Substitutions in a Nanobody Against a DUF2922 Protein

The target is a DUF2922 domain-containing protein from Sporolactobacillus.

Target sequence: MKRLNLVFLNQQGKSVTLTLNDPVEPADPAAIKAAMAEIVTQNVFISTGGELTQAKSARISENITTPISIA

Starting nanobody, numbered sequentially along its chain: QVQLVETGGGLVQPGGSLRLSCTASGFDVRYKNMTWYRQAPGKQRELVAVILFYGSEANYTDSVRGRFTISRDNTKNMVYLQMNSLKPEDTAVYYCNVLSNGSWGQGTQVTVSS

The predicted pose of the binder on its target:
């Protein structure tokens, strides 16, 4: 399962990550940047350290689990 | 051309449920932060719910948290608002939009009265 991690800064300068499941691929950097800017500008999510103030980065991550037999 | 058409409103008794639908054309709802707003008579339009682009992450105004659920169907290019445990104070015209507040549609009237 792939996830889109959106990293923002809050009012205290701390990083806050919002994680979105099942990102559309291939990624559209301009669309992601615009959507993150809307989240900051419209102030629709508040962290424990205050409002989100800046979009910092975005990345797609995937966890891969490989079982190791010990039988 | 971007269009948003809201449907599913109606008259319902307190405690009832309604499901609102928003049909989008001219853009793909998958890539947009989508919202529901409402406007009661004589009041300003207020944000009710937002669902973030790509996924199902959502947030709600406090007065509807736990009762309303925003969702989207990317294959039909639609956004939904499931409204449960409706109260008279939920009476309003409901509008869907992109978070950046594009052009407003006609909305759909929800009336909750005993």

Nothing here is measured: the structures and every effect on binding are computed predictions.

Problem. The binder's Asn33, in CDR1, hydrogen-bonds to target Glu38 and the Ala35 backbone and rests against Ile39. Binder Ser100, in CDR3, also hydrogen-bonds to Glu38. Does N33T+S100R give better affinity than the starting design has?

Solution. No, predicted affinity is poorer, and the mutant has no reliable placement on the target. Arginine may look a natural partner for glutamate, but the small original side chains probably fit where their replacements cannot. Either substitution could be responsible.

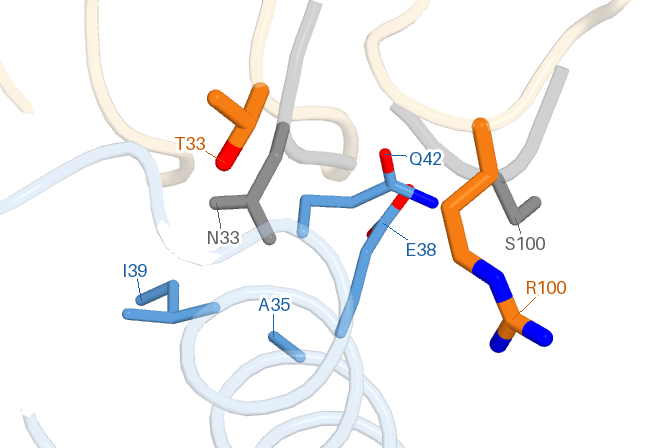
N33T+S100R near target Ala35, Glu38, Ile39 and Gln42, with old side chains gray, new ones orange and target residues blue. Throughout, dashed lines are the polar contacts of just the one model drawn; the text goes by what most predictions agree on, which may be fewer bonds.

Problem. Binder Asn101, in CDR3, only grazes target Gln42. What does N101S do to the interaction?

Solution. Nothing notable; the modelled interaction holds. Serine makes no lasting contact, so this position seems to contribute little. The substitution is not kept.

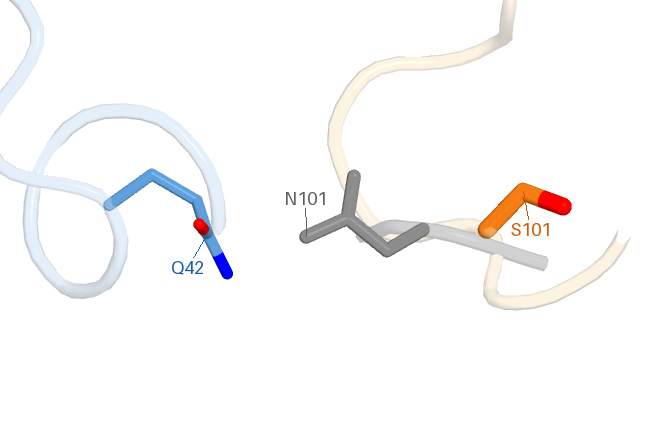
N101S beside target Gln42.

Problem. Return to binder Asn33 and Ser100, the hydrogen-bonding partners of target Glu38. Does N33I+S100K do anything to binding at all?

Solution. Yes, it weakens predicted binding, and no convincing complex emerges. Isoleucine's side chain cannot hydrogen-bond, and lysine is much longer than serine. A nearby positive charge apparently does not make up for disturbing this polar arrangement, though the two effects remain entangled.

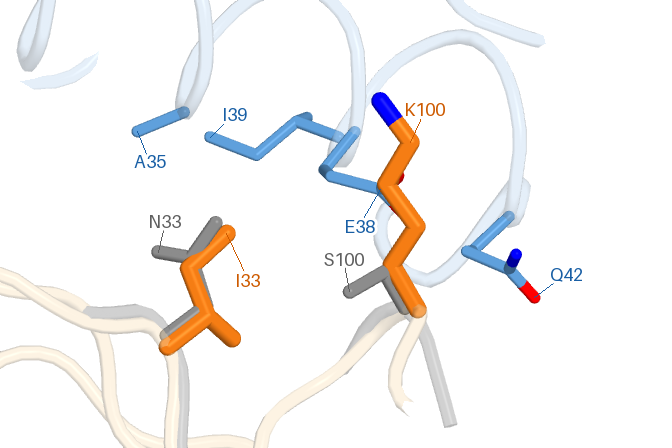
N33I+S100K near target Ala35, Glu38, Ile39 and Gln42.

Problem. Binder Tyr54, in CDR2, lies against target Leu4, Pro23, Val24 and Ile32. How would binding shift with Y54H?

Solution. It is not expected to shift. Histidine retains only the Val24 contact, which suggests that a smaller aromatic ring can serve without all of tyrosine's reach. With no gain, Tyr54 stays.

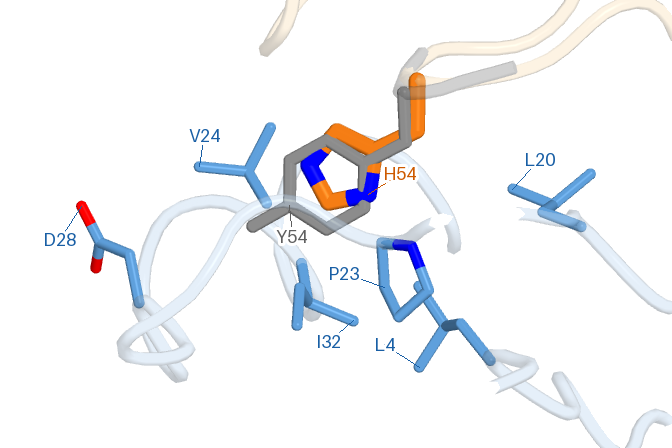
Y54H among target Leu4, Pro23, Val24 and Ile32.

Problem. Binder Phe53, in CDR2, nestles among target Leu4, Leu6, Leu20, Ile32 and Ala35, while binder Ser100 bonds to target Glu38. Does F53V+S100R reduce binding?

Solution. Yes, computed binding falls, and the mutant's position is uncertain. Valine probably underfills the hydrophobic pocket between the target's strands and helix. However, S100R also appeared in an earlier losing pair, so valine cannot take sole blame.

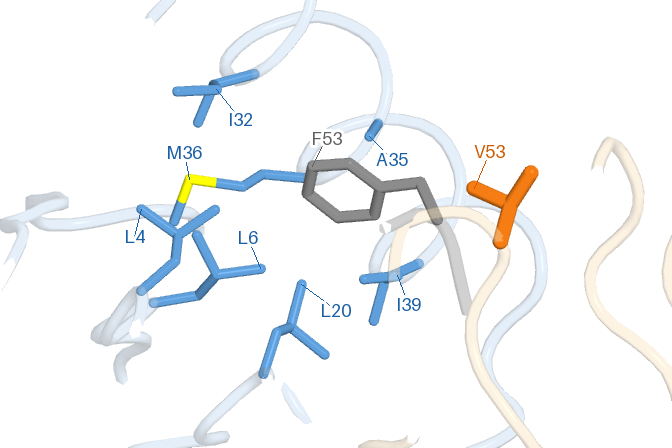
F53V among target Leu4, Leu6, Leu20, Ile32 and Ala35.

Problem. Consider again binder Tyr54, with its ring against target Leu4, Pro23, Val24 and Ile32. How should Y54V rank against the best design so far?

Solution. Below it in predicted binding, with no dependable bound structure. Since histidine is tolerated and valine is not, a flat ring may matter more here than hydrophobicity alone.

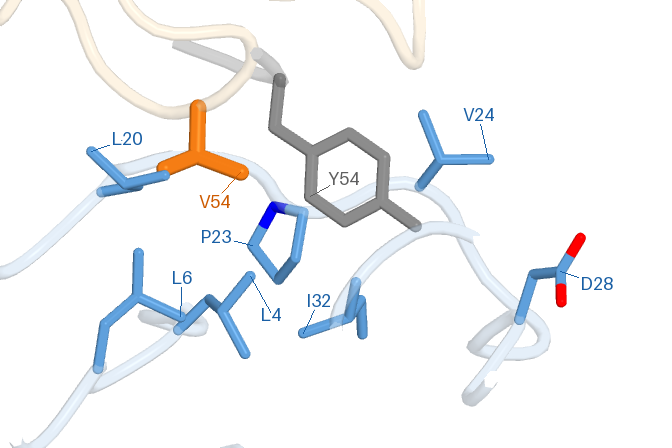
Y54V laid onto the earlier design's pose, near target Leu4, Pro23, Val24 and Ile32.

Problem. Binder Glu57, in CDR2, leans on target Leu20. Does E57Q give better affinity than the best design so far has?

Solution. No, predicted affinity is about equal. Glutamine keeps the Leu20 contact and adds a hydrogen bond to the backbone of target Thr19. That bond may merely replace one with water, and the substitution is set aside.

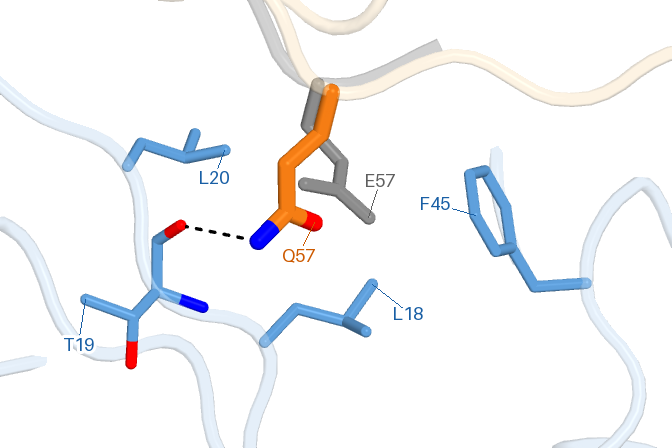
E57Q beside target Leu18, Thr19, Leu20 and Phe45.

Problem. Binder Leu52, in CDR2, touches target Leu20, Ile39 and Phe45. What does L52I do to the interaction?

Solution. The predicted interaction holds about steady. Isoleucine trades target Phe45 for Leu18, and its neighbors adjust: binder Phe53 exchanges target Leu4 and Leu20 for Met36 and Ile39, while binder Tyr54 exchanges target Pro23 for Leu20. The hydrophobic gains and losses seem to cancel, and Leu52 remains.

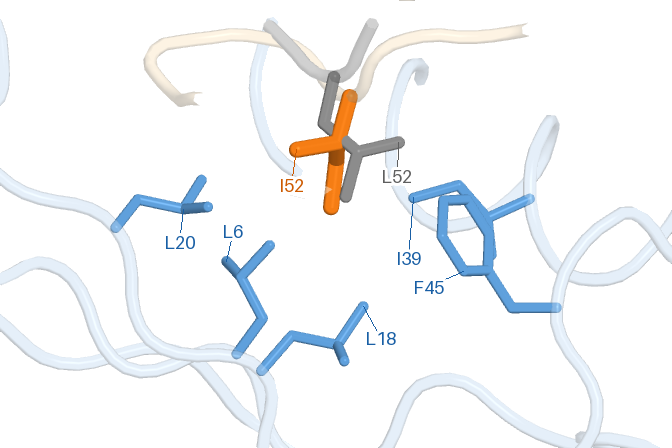
L52I among target Leu18, Leu20, Ile39 and Phe45.

Problem. Binder Asn59, in CDR2, hydrogen-bonds to the backbone of target Val44 and sits against Phe45. Does N59G affect binding at all?

Solution. Yes, modelled binding weakens, and the binder finds no well-defined position. Glycine removes the side chain that holds this target loop and may also make the binder's backbone more flexible.

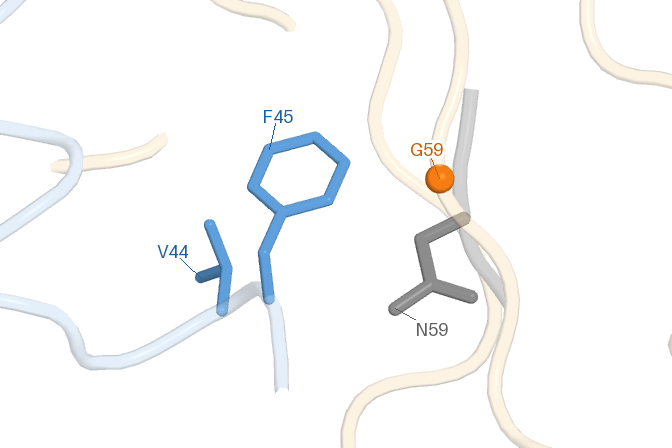
N59G beside target Val44 and Phe45.

Problem. Suppose binder Asn59, the partner of target Val44 and Phe45, becomes a rigid residue instead. How would binding shift with N59P?

Solution. It is predicted to weaken, again without a trustworthy complex. Proline cannot donate a hydrogen bond and may distort the backbone. That both flexible and rigid replacements lose points toward asparagine's own contacts.

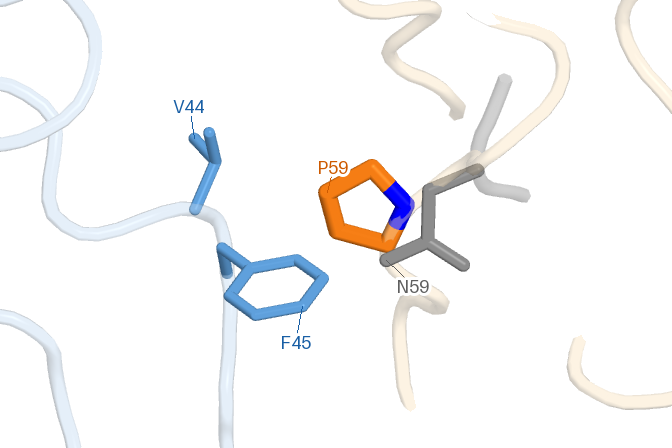
N59P beside target Val44 and Phe45.

Problem. In the binder's CDR2, Ser56 has no stable contact and Glu57 touches target Leu20. Does S56D+E57L reduce binding?

Solution. No, it increases predicted binding, and this mutant becomes the best design so far. Leu57 lies against target Leu18, Leu20 and Phe45, while Asp56 finds no regular partner. Replacing a charge with a nonpolar side chain on this greasy patch is the likely reason, although neither substitution is tested alone.

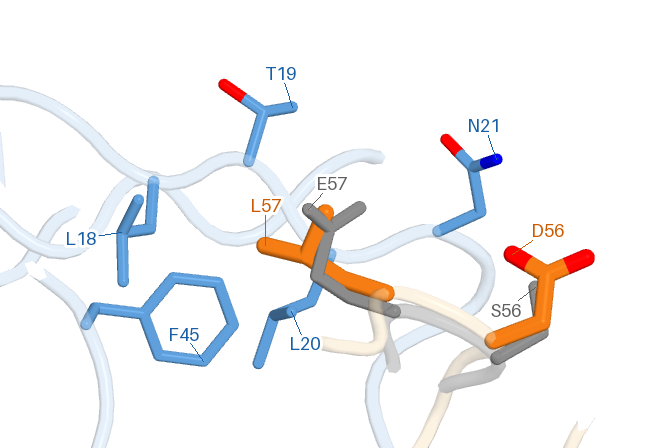
S56D+E57L near target Leu18, Thr19, Leu20, Asn21 and Phe45.

Problem. Binder Phe53 still sits among target Leu4, Leu6, Leu20, Ile32 and Ala35. Where should F53Y rank against the best design so far?

Solution. Far below it in predicted binding, with no credible bound arrangement. Tyrosine adds only a hydroxyl, but this nonpolar pocket probably lacks either room or a hydrogen-bonding partner for it.

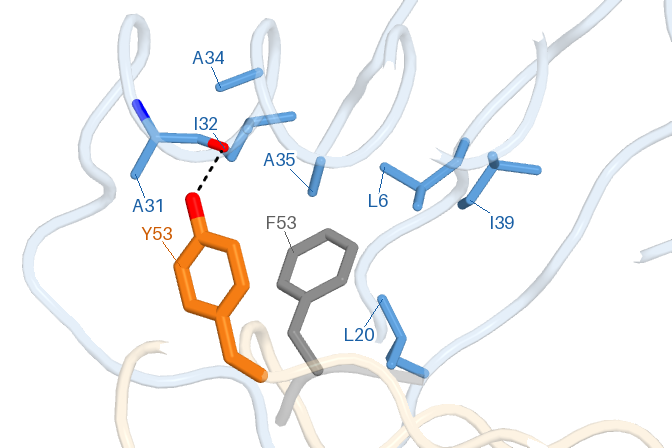
F53Y among target Leu6, Leu20, Ile32, Ala35 and Ile39.

Problem. Stay with binder Phe53 in the target's leucine-rich pocket. Does F53W give better affinity?

Solution. No, computed affinity is far poorer, and the mutant cannot be placed with confidence. Tryptophan's double ring is probably too bulky. Taken with tyrosine, it suggests that the pocket selects for size and shape as well as aromatic character.

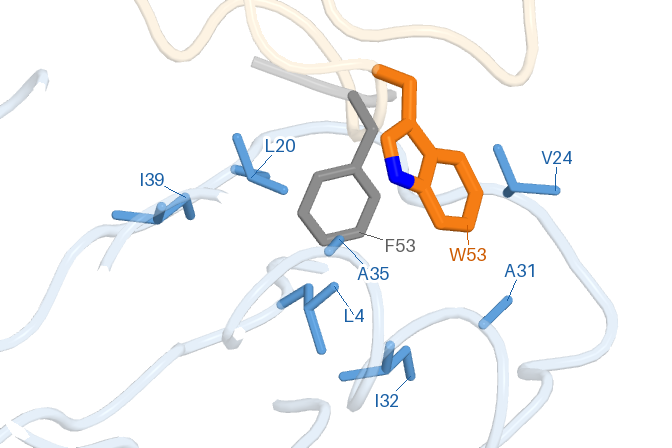
F53W among target Leu4, Leu20, Val24, Ile32 and Ala35.

Problem. Binder Tyr31, in CDR1, touches target Val24, and binder Tyr54 now meets target Leu4, Pro23 and Val24. What does Y31V+Y54I do to the interaction?

Solution. It greatly loosens the predicted interaction, leaving no clear binding geometry. Both rings around Val24 give way to branched aliphatic side chains, which may cover that loop poorly. This agrees with Y54V, but the share due to Y31V is unknown.

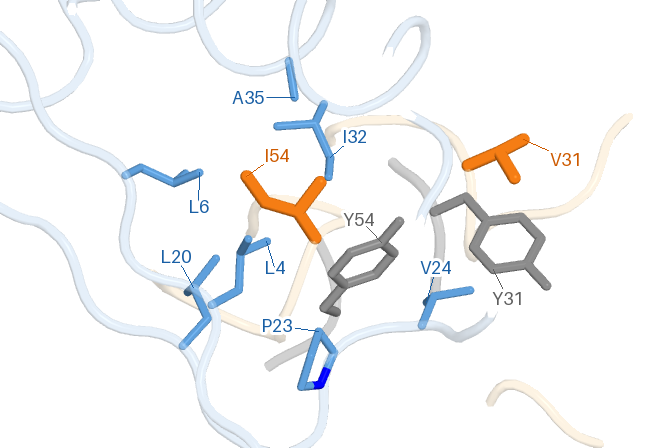
Y31V+Y54I near target Leu4, Pro23, Val24 and Ile32.

Problem. Binder Asn59 still bonds to the target's Val44 backbone and touches Phe45. Does N59R do anything to binding?

Solution. Yes, it weakens it in the prediction. Arginine keeps the Phe45 contact but loses the hydrogen bond. Along with glycine and proline, it suggests that this bond is much of asparagine's value.

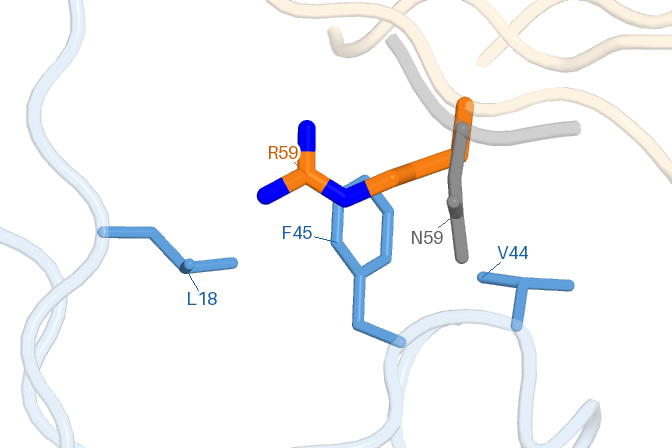
N59R near target Leu18, Val44 and Phe45.

Problem. Binder Asp28, in CDR1, makes no consistent contact with the target. How would binding shift with D28T?

Solution. It is expected to strengthen, and D28T is carried forward with S56D+E57L. Threonine makes no consistent contact either, so the contacts do not explain the gain.

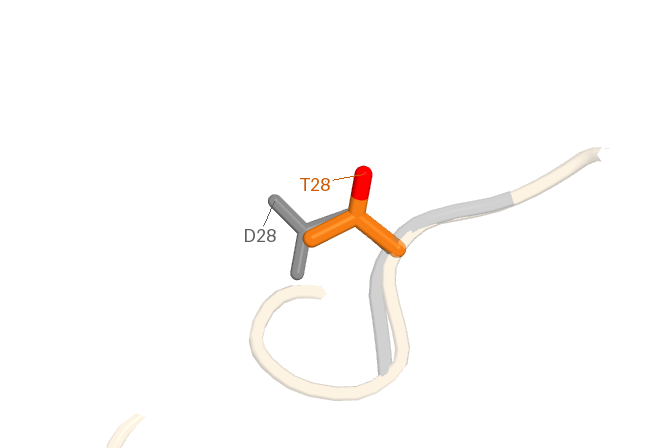
D28T on the binder, with no target residue close enough to be drawn.

Problem. Binder Lys32, in CDR1, has no settled partner on the target. Does K32R reduce binding?

Solution. No, predicted binding increases, and the substitution is kept. Arg32 forms a salt bridge with target Glu38. The charge is unchanged, so arginine's longer reach and broad guanidinium group probably make the difference.

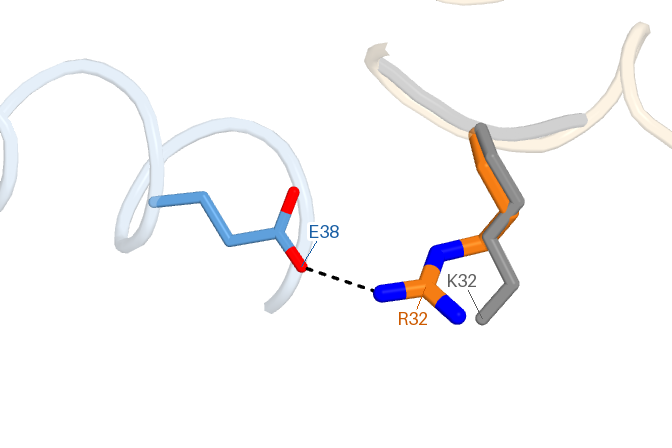
K32R beside target Glu38.

The best design overall carries D28T+K32R+S56D+E57L. Its predicted binding is far better than that of the starting design, though confidence in its modelled interface is only moderate.

Final sequence: QVQLVETGGGLVQPGGSLRLSCTASGFTVRYRNMTWYRQAPGKQRELVAVILFYGDLANYTDSVRGRFTISRDNTKNMVYLQMNSLKPEDTAVYYCNVLSNGSWGQGTQVTVSS

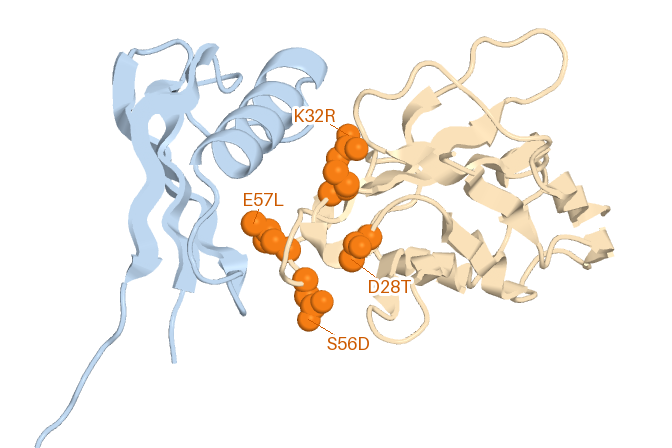
The whole final complex, with the target pale blue, the binder pale orange and the side chains of D28T+K32R+S56D+E57L as orange spheres.

What, then, does this target want? The predictions favor a hydrophobic CDR2 centered on binder Phe53, in the pocket lined by target Leu4, Leu6, Leu20, Ile32 and Ala35. On either side, binder position 52 accepts leucine or isoleucine, and position 54 prefers a flat ring, tyrosine or histidine. Binder Leu57, favored in company with Asp56, extends the nonpolar surface over target Leu18, Leu20 and Phe45.

Around that core, the predictions favor well-placed polar groups. Binder Asn59 bonds to the target's Val44 backbone, binder Asn33 to target Glu38 and the Ala35 backbone, and binder Arg32 pairs with that same glutamate. Binder Thr28 is favored for reasons the contacts leave open. In the final model, binder Arg30 also pairs with target Asp22, and binder Val50 and Leu99 touch target Val44, but no mutant tests these positions.

Above all, the predictions argue against tyrosine or tryptophan at binder position 53, and against exchanging both Tyr31 and Tyr54 for branched aliphatic residues. They also disfavor valine at 54, giving up Asn59, and replacing Asn33 or Phe53 while putting a long basic side chain at 100.